# Tuning an antibody against a putative mercury-binding protein

The target was a putative mercury ion binding protein from Bacillota, or possibly one domain of it.

Target sequence: MTTVKIAGMSCNHCVMGVKKALSAIPGIENLQVEIGAARLEGNVDLEAVKRAIEEEGYEVVEVA

Starting antibody Fv: VH: QVQLKESGPGLVAPSQSLSITCTVSGFTFTRYPRHWVRQPPGKGLEWLGIIDNKDSAYYDSALMSRLSISKDNSKSQVFLKMNSLQSTDTAMYYCASDLKIVDESEDYWGQGTLVTVSA VL: DVLMTQTPLSLPVSLGDQASISCRSSQILLFGDGIDLLEWYLQKPGQSPKLLIYKGSNLASGVPDRFSGSGSGTDFTLKISGVEAEDLGVYYCFQGGNETATFGGGTQLEIK

Modelled complex:
């Protein structure tokens, strides 16, 4: 379980945008997105995850 | 320090338009969504709308035909425009911003600016 | 839009009492993958609102632990154990996770 903390999300549109962008990344097995975070499992390219979130206009503030 | 300050016209005649500017300092302007909220004198808070960091705006459904929210990132400003003002639009108008991360949340509000709609 | 109904409208209490404020939404507030996006705000006289509780039960920074939030789905409660004079003001519930956001009608806490 990897938790990516995200700043700049405010509502369901933000969540759906991030969920759609991250769903396109190979290797993610169990994706959950909420306001302020994405949680994911699997063999995941975390730089691709960060880039996808930032391309949606949000900020990755921590990966744990 | 995060600071938000509203600047508006004070007194406006009925049927005219309202324009309010929210100026933001002390954080990265594009990082936080901005809300507009009003409070008629002696009454509760009414949410008006939001502009997100991708410049998408969403509005209260009853007011959306009269509202426009925009921003100018180079000036760290967010704007509220409301058309066809009536006396029931008299209120204190606030801009607000928040940081929502999974395990913490902070809010920032301006002091508000009173707009009075009167003939 | 989501309708947010607060009760009571006015809540007179003595210092040291427990206060309880109810908020009911017209729709389930479970958002994203399972989080209630219910917030509580306090507006003290002459001041801007300030966040007390987010995600239904989480205390905002600097909020004393005498405040607690509970509930889920459509029914939420704010409790204040041992009300102090500085708690005077109007309390609002708020949902901001849908396309539009909504405040409750407010509950005025009155110190006897």
């Amino acid at each position: 379980m990897t938790t990516v903390k995200i700043a700049g999300m405010s509502c369901n549109h933000c969540v759906m945008g991030v969920k759609k962008a991250l769903s396109a990344i190979p290797g993610i097995e169990n994706l959950q997105v909420e306001i302020g975070a994405a949680r994911l499992e699997g063999n995941v390219d975390l730089e691709a995850v960060k880039r996808a979130i930032e391309e949606e206009g949000y900020e990755v503030v921590e990966v744990a | 320090q995060v600071q938000l300050k509203e600047s508006g016209p004070g007194l406006v005649a009925p049927s005219q338009s309202l324009s309010i500017t929210c100026t933001v300092s002390g954080f990265t302007f594009t990082r936080y969504p901005r809300h507009w909220v009003r409070q008629p004198p002696g009454k509760g808070l009414e949410w008006l709308g939001i502009i997100d960091n991708k410049d998408s705006a969403y509005y209260d459904s009853a007011l959306m035909s009269r509202l426009s929210i925009s921003k100018d990132n180079s000036k760290s400003q967010v704007f509220l425009k409301m058309n066809s003002l009536q006396s029931t639009d008299t209120a204190m108008y606030y801009c607000a911003s928040d940081l929502k991360i999974v395990d913490e949340s902070e809010d920032y509000w301006g002091q508000g600016t009173l707009v009075t709609v009167s003939a | 839009d989501v309708l947010m109904t607060q009760t009571p409208l006015s809540l007179p209490v003595s210092l040291g009492d427990q206060a309880s404020i109810s908020c009911r939404s017209s729709q389930i507030l479970l958002f994203g993958d399972g989080i209630d996006l219910l917030e509580w705000y306090l507006q003290k006289p002459g001041q801007s609102p300030k966040l007390l509780i987010y995600k239904g039960s989480n205390l905002a920074s600097g909020v004393p632990d005498r405040f607690s939030g509970s509930g889920s789905g459509t029914d939420f409660t704010l409790k204040i154990s041992g009300v102090e004079a500085e708690d005077l003001g109007v309390y609002y519930c708020f949902q901001g996770g849908n396309e539009t956001a909504t405040f409750g009608g407010g509950t005025q806490l009155e110190i006897k």

The site spanned a strand bearing Lys5 and Ala7, the loop and helix from Gly8 to Met16, the turn around Ile35, and the stretch from Glu56 to Val61. Numbering is sequential along each chain, and residues not marked heavy or light are the target's. Structures and binding effects were all computed, and however plausible, they remain predictions. Each mutant was compared with the baseline, the best design up to then.

## Mutant 1

Changing heavy arginine 31 to glutamine and light asparagine 98 to tryptophan was predicted to be deleterious. Heavy Arg31 in CDR-H1 had formed a salt bridge with Glu59, while light Asn98 only grazed Cys11. The mutant could not be placed reliably, leaving the cause open.

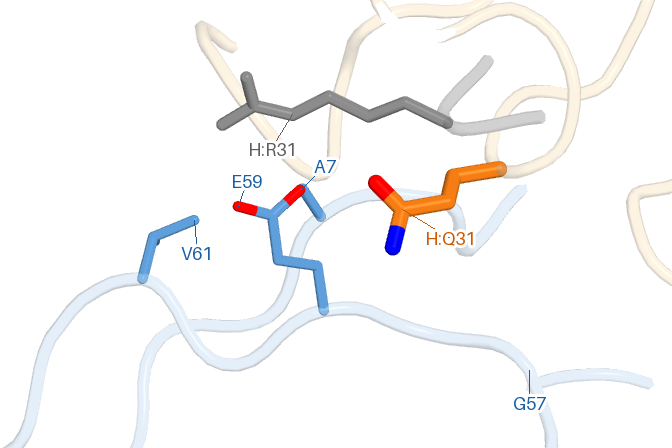
Heavy arginine 31 to glutamine, overlaid on the baseline pose near Glu59, with the old side chain gray, the new orange and target residues blue. Each close-up shows one of several predicted models, with close polar atoms joined by dashes; only those that persist from model to model count as bonds in the text.

## Mutant 2

With heavy arginine 31 to histidine, light glycine 32 to valine and light isoleucine 35 to arginine, the modelled interface deteriorated. The Glu59 salt bridge and light Ile35's packing against Glu34 were at stake, but no trustworthy pose emerged to show what mattered.

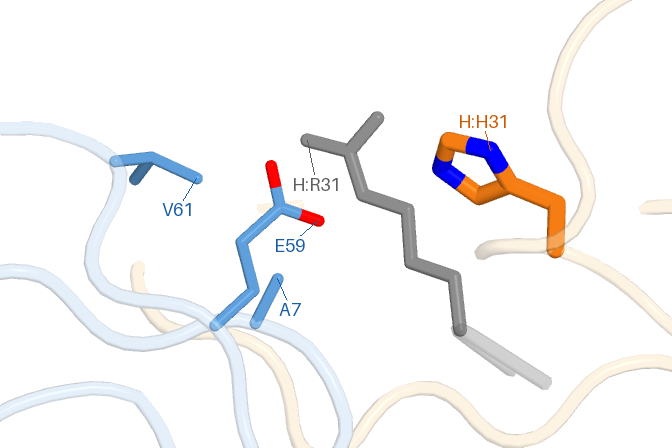
Heavy arginine 31 to histidine, overlaid on the baseline pose beside Ala7, Glu59 and Val61.

## Mutant 3

Heavy proline 33 to asparagine, heavy asparagine 53 to valine and light leucine 37 to tyrosine together improved the modelled interface, giving a new baseline. Heavy Asn33 hydrogen-bonded to the Gly8 backbone, where proline had only packed. Heavy Val53 gave up a bond to the Gly57 backbone and lay against Gly8 and Tyr58. Light Tyr37 kept leucine's packing on Ile35 and added a backbone hydrogen bond. Engaging exposed backbone may have helped, though no replacement was tested alone.

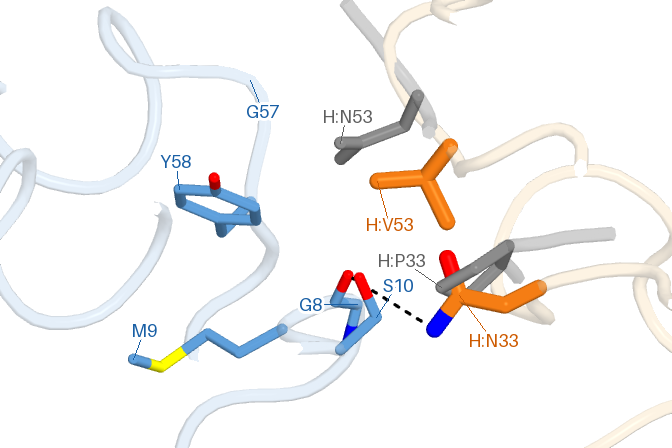
Heavy asparagine 53 to valine and proline 33 to asparagine, with Gly8, Ser10 and Tyr58.

## Mutant 4

The combination of heavy aspartate 52 to lysine, heavy leucine 99 to phenylalanine and light aspartate 33 to threonine was predicted to be deleterious. Heavy Lys52 gained a hydrogen bond to Ser10, heavy Phe99 still met Ala7, and light Thr33 stayed peripheral. The cost may have lain nearby, as heavy Val53 left Tyr58 and heavy Ile101 left Lys5.

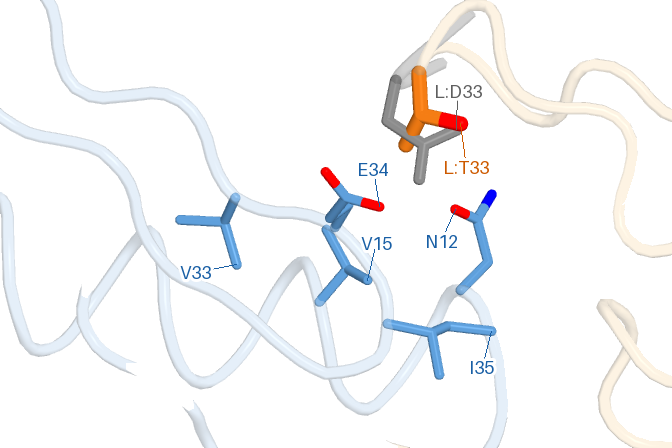
Light aspartate 33 to threonine, near Val33, Glu34 and Ile35.

## Mutant 5

After heavy lysine 54 to asparagine and light glutamate 99 to glutamine, the modelled interface deteriorated sharply. Heavy Lys54 had bonded to the Glu56 backbone, and light Glu99 had rested on His13. Both charges were removed, but the pose was too uncertain to apportion blame.

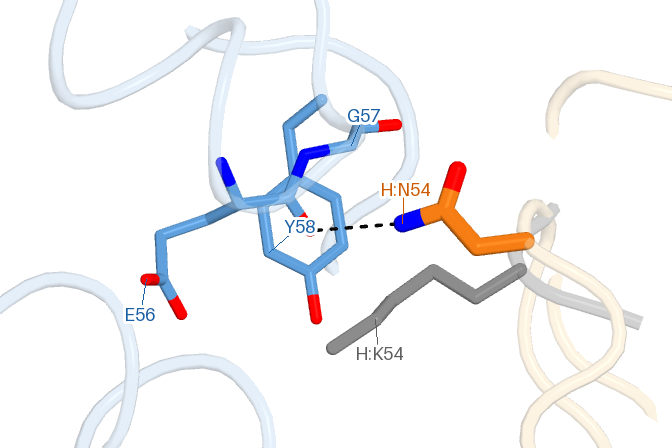
Heavy lysine 54 to asparagine, with Glu56, Gly57 and Tyr58.

## Mutant 6

Light glycine 32 to alanine with light glycine 97 to threonine was predicted to be neutral, and the baseline stood. A hydrogen bond from light Gly97's backbone to Asn12 disappeared while one from light Ala32's backbone appeared, perhaps an even trade.

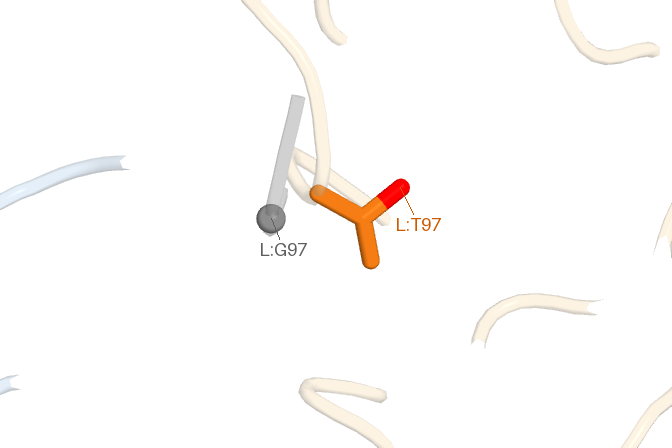
Light glycine 97 to threonine, with no target residue close enough to draw.

## Mutant 7

Pairing heavy lysine 54 to glutamate with light aspartate 33 to proline was predicted to be strongly deleterious. No dependable pose resulted. A carboxylate beside Glu56 could be repelled, and proline could distort CDR-L1, but both explanations are conjecture.

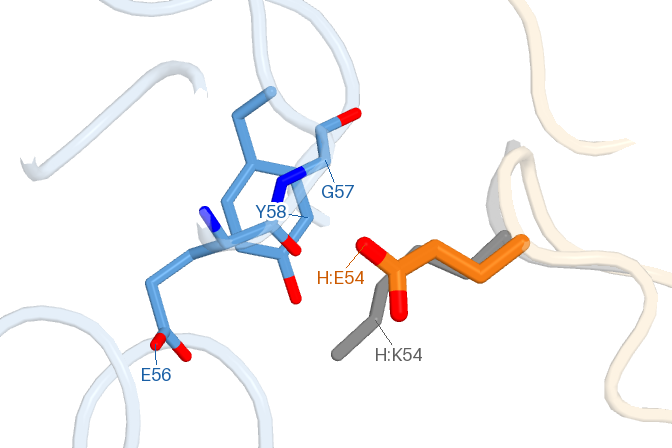
Heavy lysine 54 to glutamate, overlaid on the baseline pose by Glu56 and Tyr58.

## Mutant 8

Heavy valine 102 to alanine and light glycine 97 to phenylalanine improved the modelled interface greatly, and both were carried forward. Light Phe97 in CDR-L3 kept the backbone bond to Asn12 and packed against Cys11, Asn12, Val15 and Ile35, a largely nonpolar patch that glycine could not cover. Heavy Ala102 shed contacts with Glu34 and Ala37 but preserved its backbone bond to Gly36. The ring is the more obvious explanation, though its effect was not isolated.

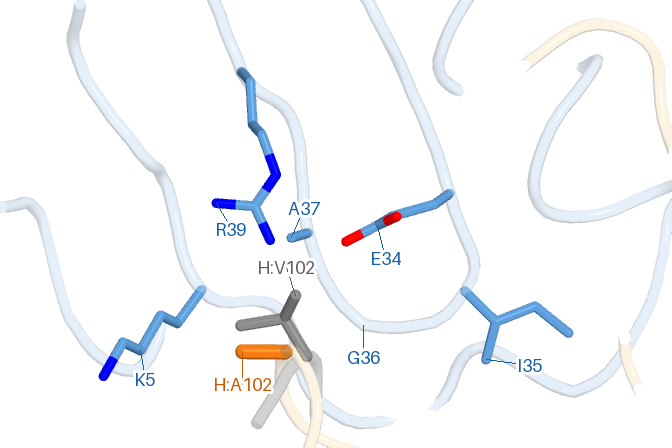
Heavy valine 102 to alanine, among Lys5, Glu34, Gly36 and Ala37.

## Mutant 9

With heavy aspartate 52 to threonine and heavy isoleucine 101 to threonine, the modelled interface deteriorated markedly. Heavy residue 52 still only brushed Ser10. In CDR-H3, heavy Ile101 had covered Lys5, Ala7 and Val61, whereas the smaller, polar threonine reached only Lys5. Lost hydrophobic cover probably contributed.

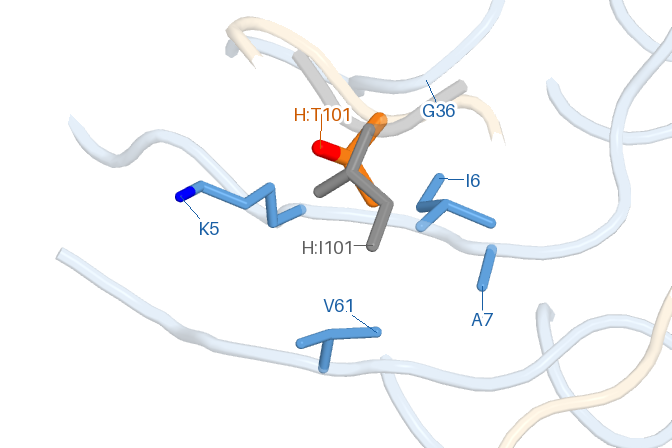
Heavy isoleucine 101 to threonine, facing Lys5, Ala7 and Val61.

## Mutant 10

Replacing heavy lysine 54 with arginine and heavy alanine 102 with leucine was predicted to be deleterious. Heavy Arg54 kept the backbone bond to Glu56 but stopped packing on it, and light Asp33 lost a salt bridge to Lys19. Heavy Leu102 extended to Ala37 and Arg39, so a wider reach did not guarantee a gain.

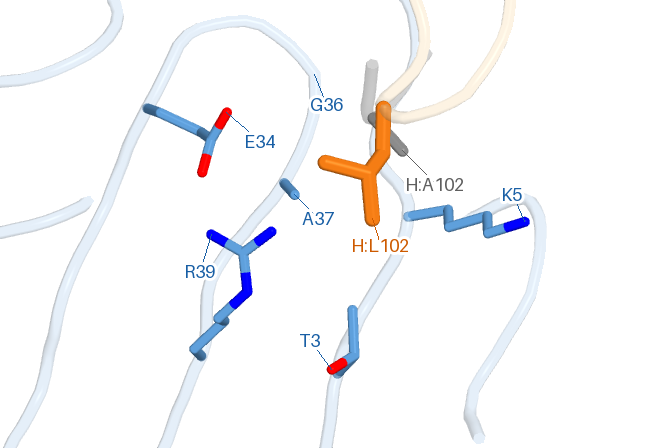
Heavy alanine 102 to leucine, with Lys5, Ala37 and Arg39.

## Mutant 11

The modelled interface deteriorated with heavy asparagine 33 to glutamine and light phenylalanine 97 to leucine. The longer heavy Gln33 missed the Gly8 backbone, and light Leu97 held Asn12 but no longer packed on Cys11, Val15 or Ile35. Both replacements were conservative, suggesting that length or shape mattered.

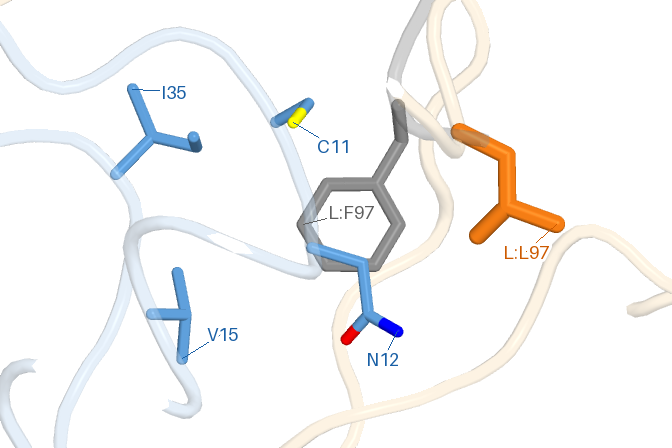
Light phenylalanine 97 to leucine, beside Cys11, Asn12, Val15 and Ile35.

## Mutant 12

Light glycine 32 to glutamate plus light glycine 96 to histidine was predicted to be beneficial and became the baseline. Light His96 hydrogen-bonded to the Ser10 backbone, which glycine had scarcely approached, while light residue 32 had no stable contact before or after. Light Phe31 also reached Met16, and light Tyr37 reached Cys11 and Asn12, suggesting a closer fit around the start of the helix.

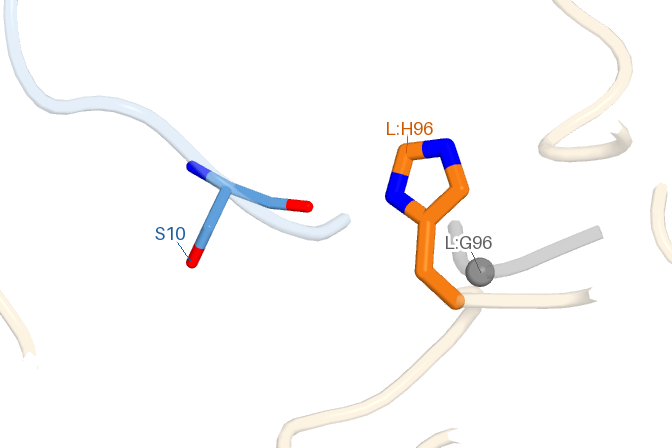
Light glycine 96 to histidine, next to Ser10.

## Mutant 13

Heavy arginine 31 to leucine and heavy lysine 100 to arginine left the modelled interface essentially unchanged and were not kept. Heavy Leu31 packed on Glu59 in place of the salt bridge, and heavy Arg100 lay on Ile35 as lysine had. That bridge therefore seemed dispensable here.

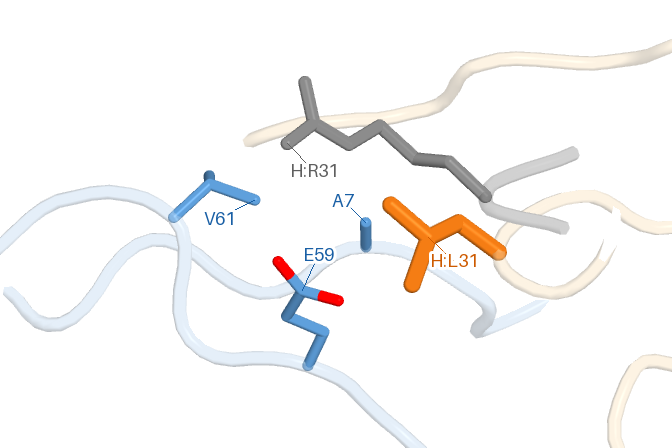
Heavy arginine 31 to leucine, near Ala7, Glu59 and Val61.

## Mutant 14

Together, heavy aspartate 98 to threonine, heavy leucine 99 to valine and light aspartate 33 to asparagine were predicted to be deleterious. Light Asn33 gained a bond to the Val33 backbone, and heavy residue 98 still made no lasting contact. However, the shorter heavy Val99 lost Ala7 and heavy Ile101 slipped off Val61, plausibly loosening CDR-H3's hold.

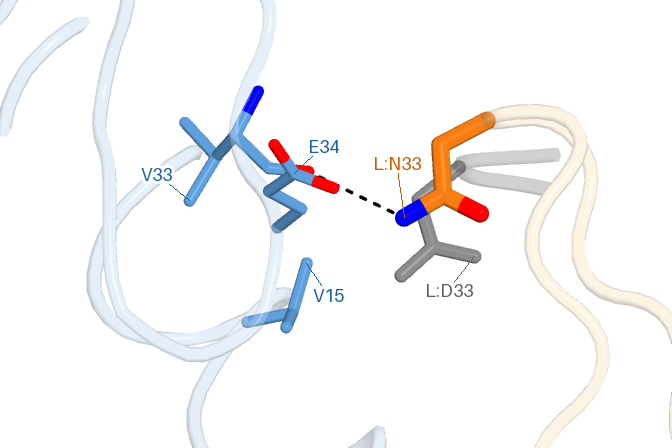
Light aspartate 33 to asparagine, with Val15, Val33 and Glu34.

## Mutant 15

With light tyrosine 37 to glutamate and light glutamate 99 to leucine, the modelled interface deteriorated. Light Glu37 retained Ile35 but lost the ring's packing on Cys11 and Asn12. Light Leu99 still touched His13 but could not form glutamate's hydrogen bond. Either loss could have outweighed a new salt bridge between light Glu32 and Lys19.

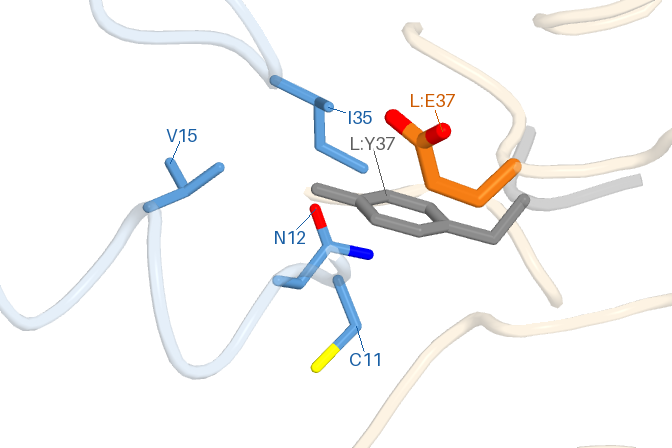
Light tyrosine 37 to glutamate, near Cys11, Asn12 and Ile35.

## Mutant 16

Heavy lysine 100 to leucine with light phenylalanine 31 to threonine was predicted to be neutral and was not retained. Heavy Leu100 still packed on Ile35, apparently needing no charge. Light Thr31 lost Val15 and Met16, and heavy Ile101 lost Ala7 and Val61, perhaps offset by new polar contacts to Lys19 and the Ile35 backbone.

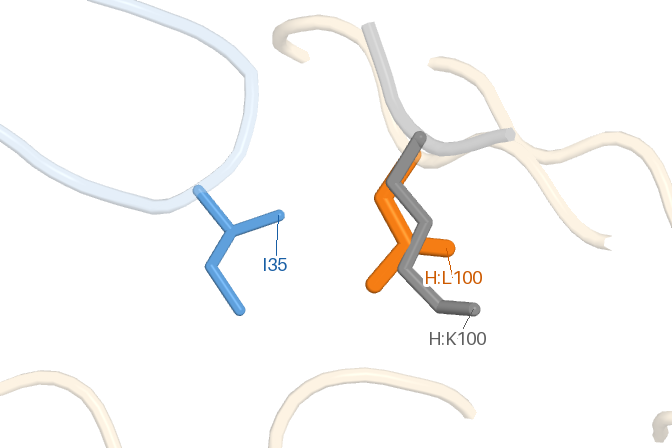
Heavy lysine 100 to leucine, against Ile35.

## What the target wants

The best design was mutant 12, which included the replacements from mutants 3 and 8. Its interface was confidently modelled and predicted to be far better than the starting one.

Final antibody Fv: VH: QVQLKESGPGLVAPSQSLSITCTVSGFTFTRYNRHWVRQPPGKGLEWLGIIDVKDSAYYDSALMSRLSISKDNSKSQVFLKMNSLQSTDTAMYYCASDLKIADESEDYWGQGTLVTVSA VL: DVLMTQTPLSLPVSLGDQASISCRSSQILLFEDGIDYLEWYLQKPGQSPKLLIYKGSNLASGVPDRFSGSGSGTDFTLKISGVEAEDLGVYYCFQHFNETATFGGGTQLEIK

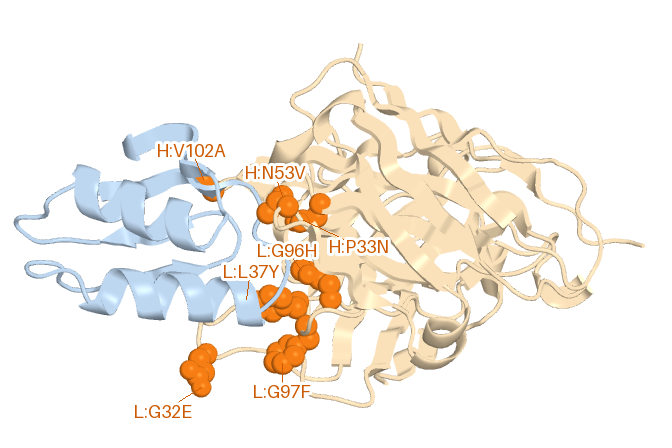
The final complex, with the target pale blue, the antibody pale orange and side chains that differ from the start as orange spheres.

Although replacements were only tested in groups, the predictions favor aromatic side chains at light 37 and 97, around Cys11, Asn12 and Ile35. They also favor hydrogen bonding from heavy Asn33 and light His96 to the backbone of Gly8 and Ser10, and from light Glu99 to His13. On the heavy chain, they prefer aliphatic residues: Val53 against Tyr58, Leu99 and Ile101 over Ala7, and a small Ala102 whose backbone pairs with Gly36.

Heavy Lys54 appears worth keeping, since every mutant that changed it fared worse, whereas heavy 31, heavy 100 and light 31 tolerated some change. The predictions argue against shortening heavy 99 or 101, lengthening heavy 33, or removing the rings at light 37 and 97.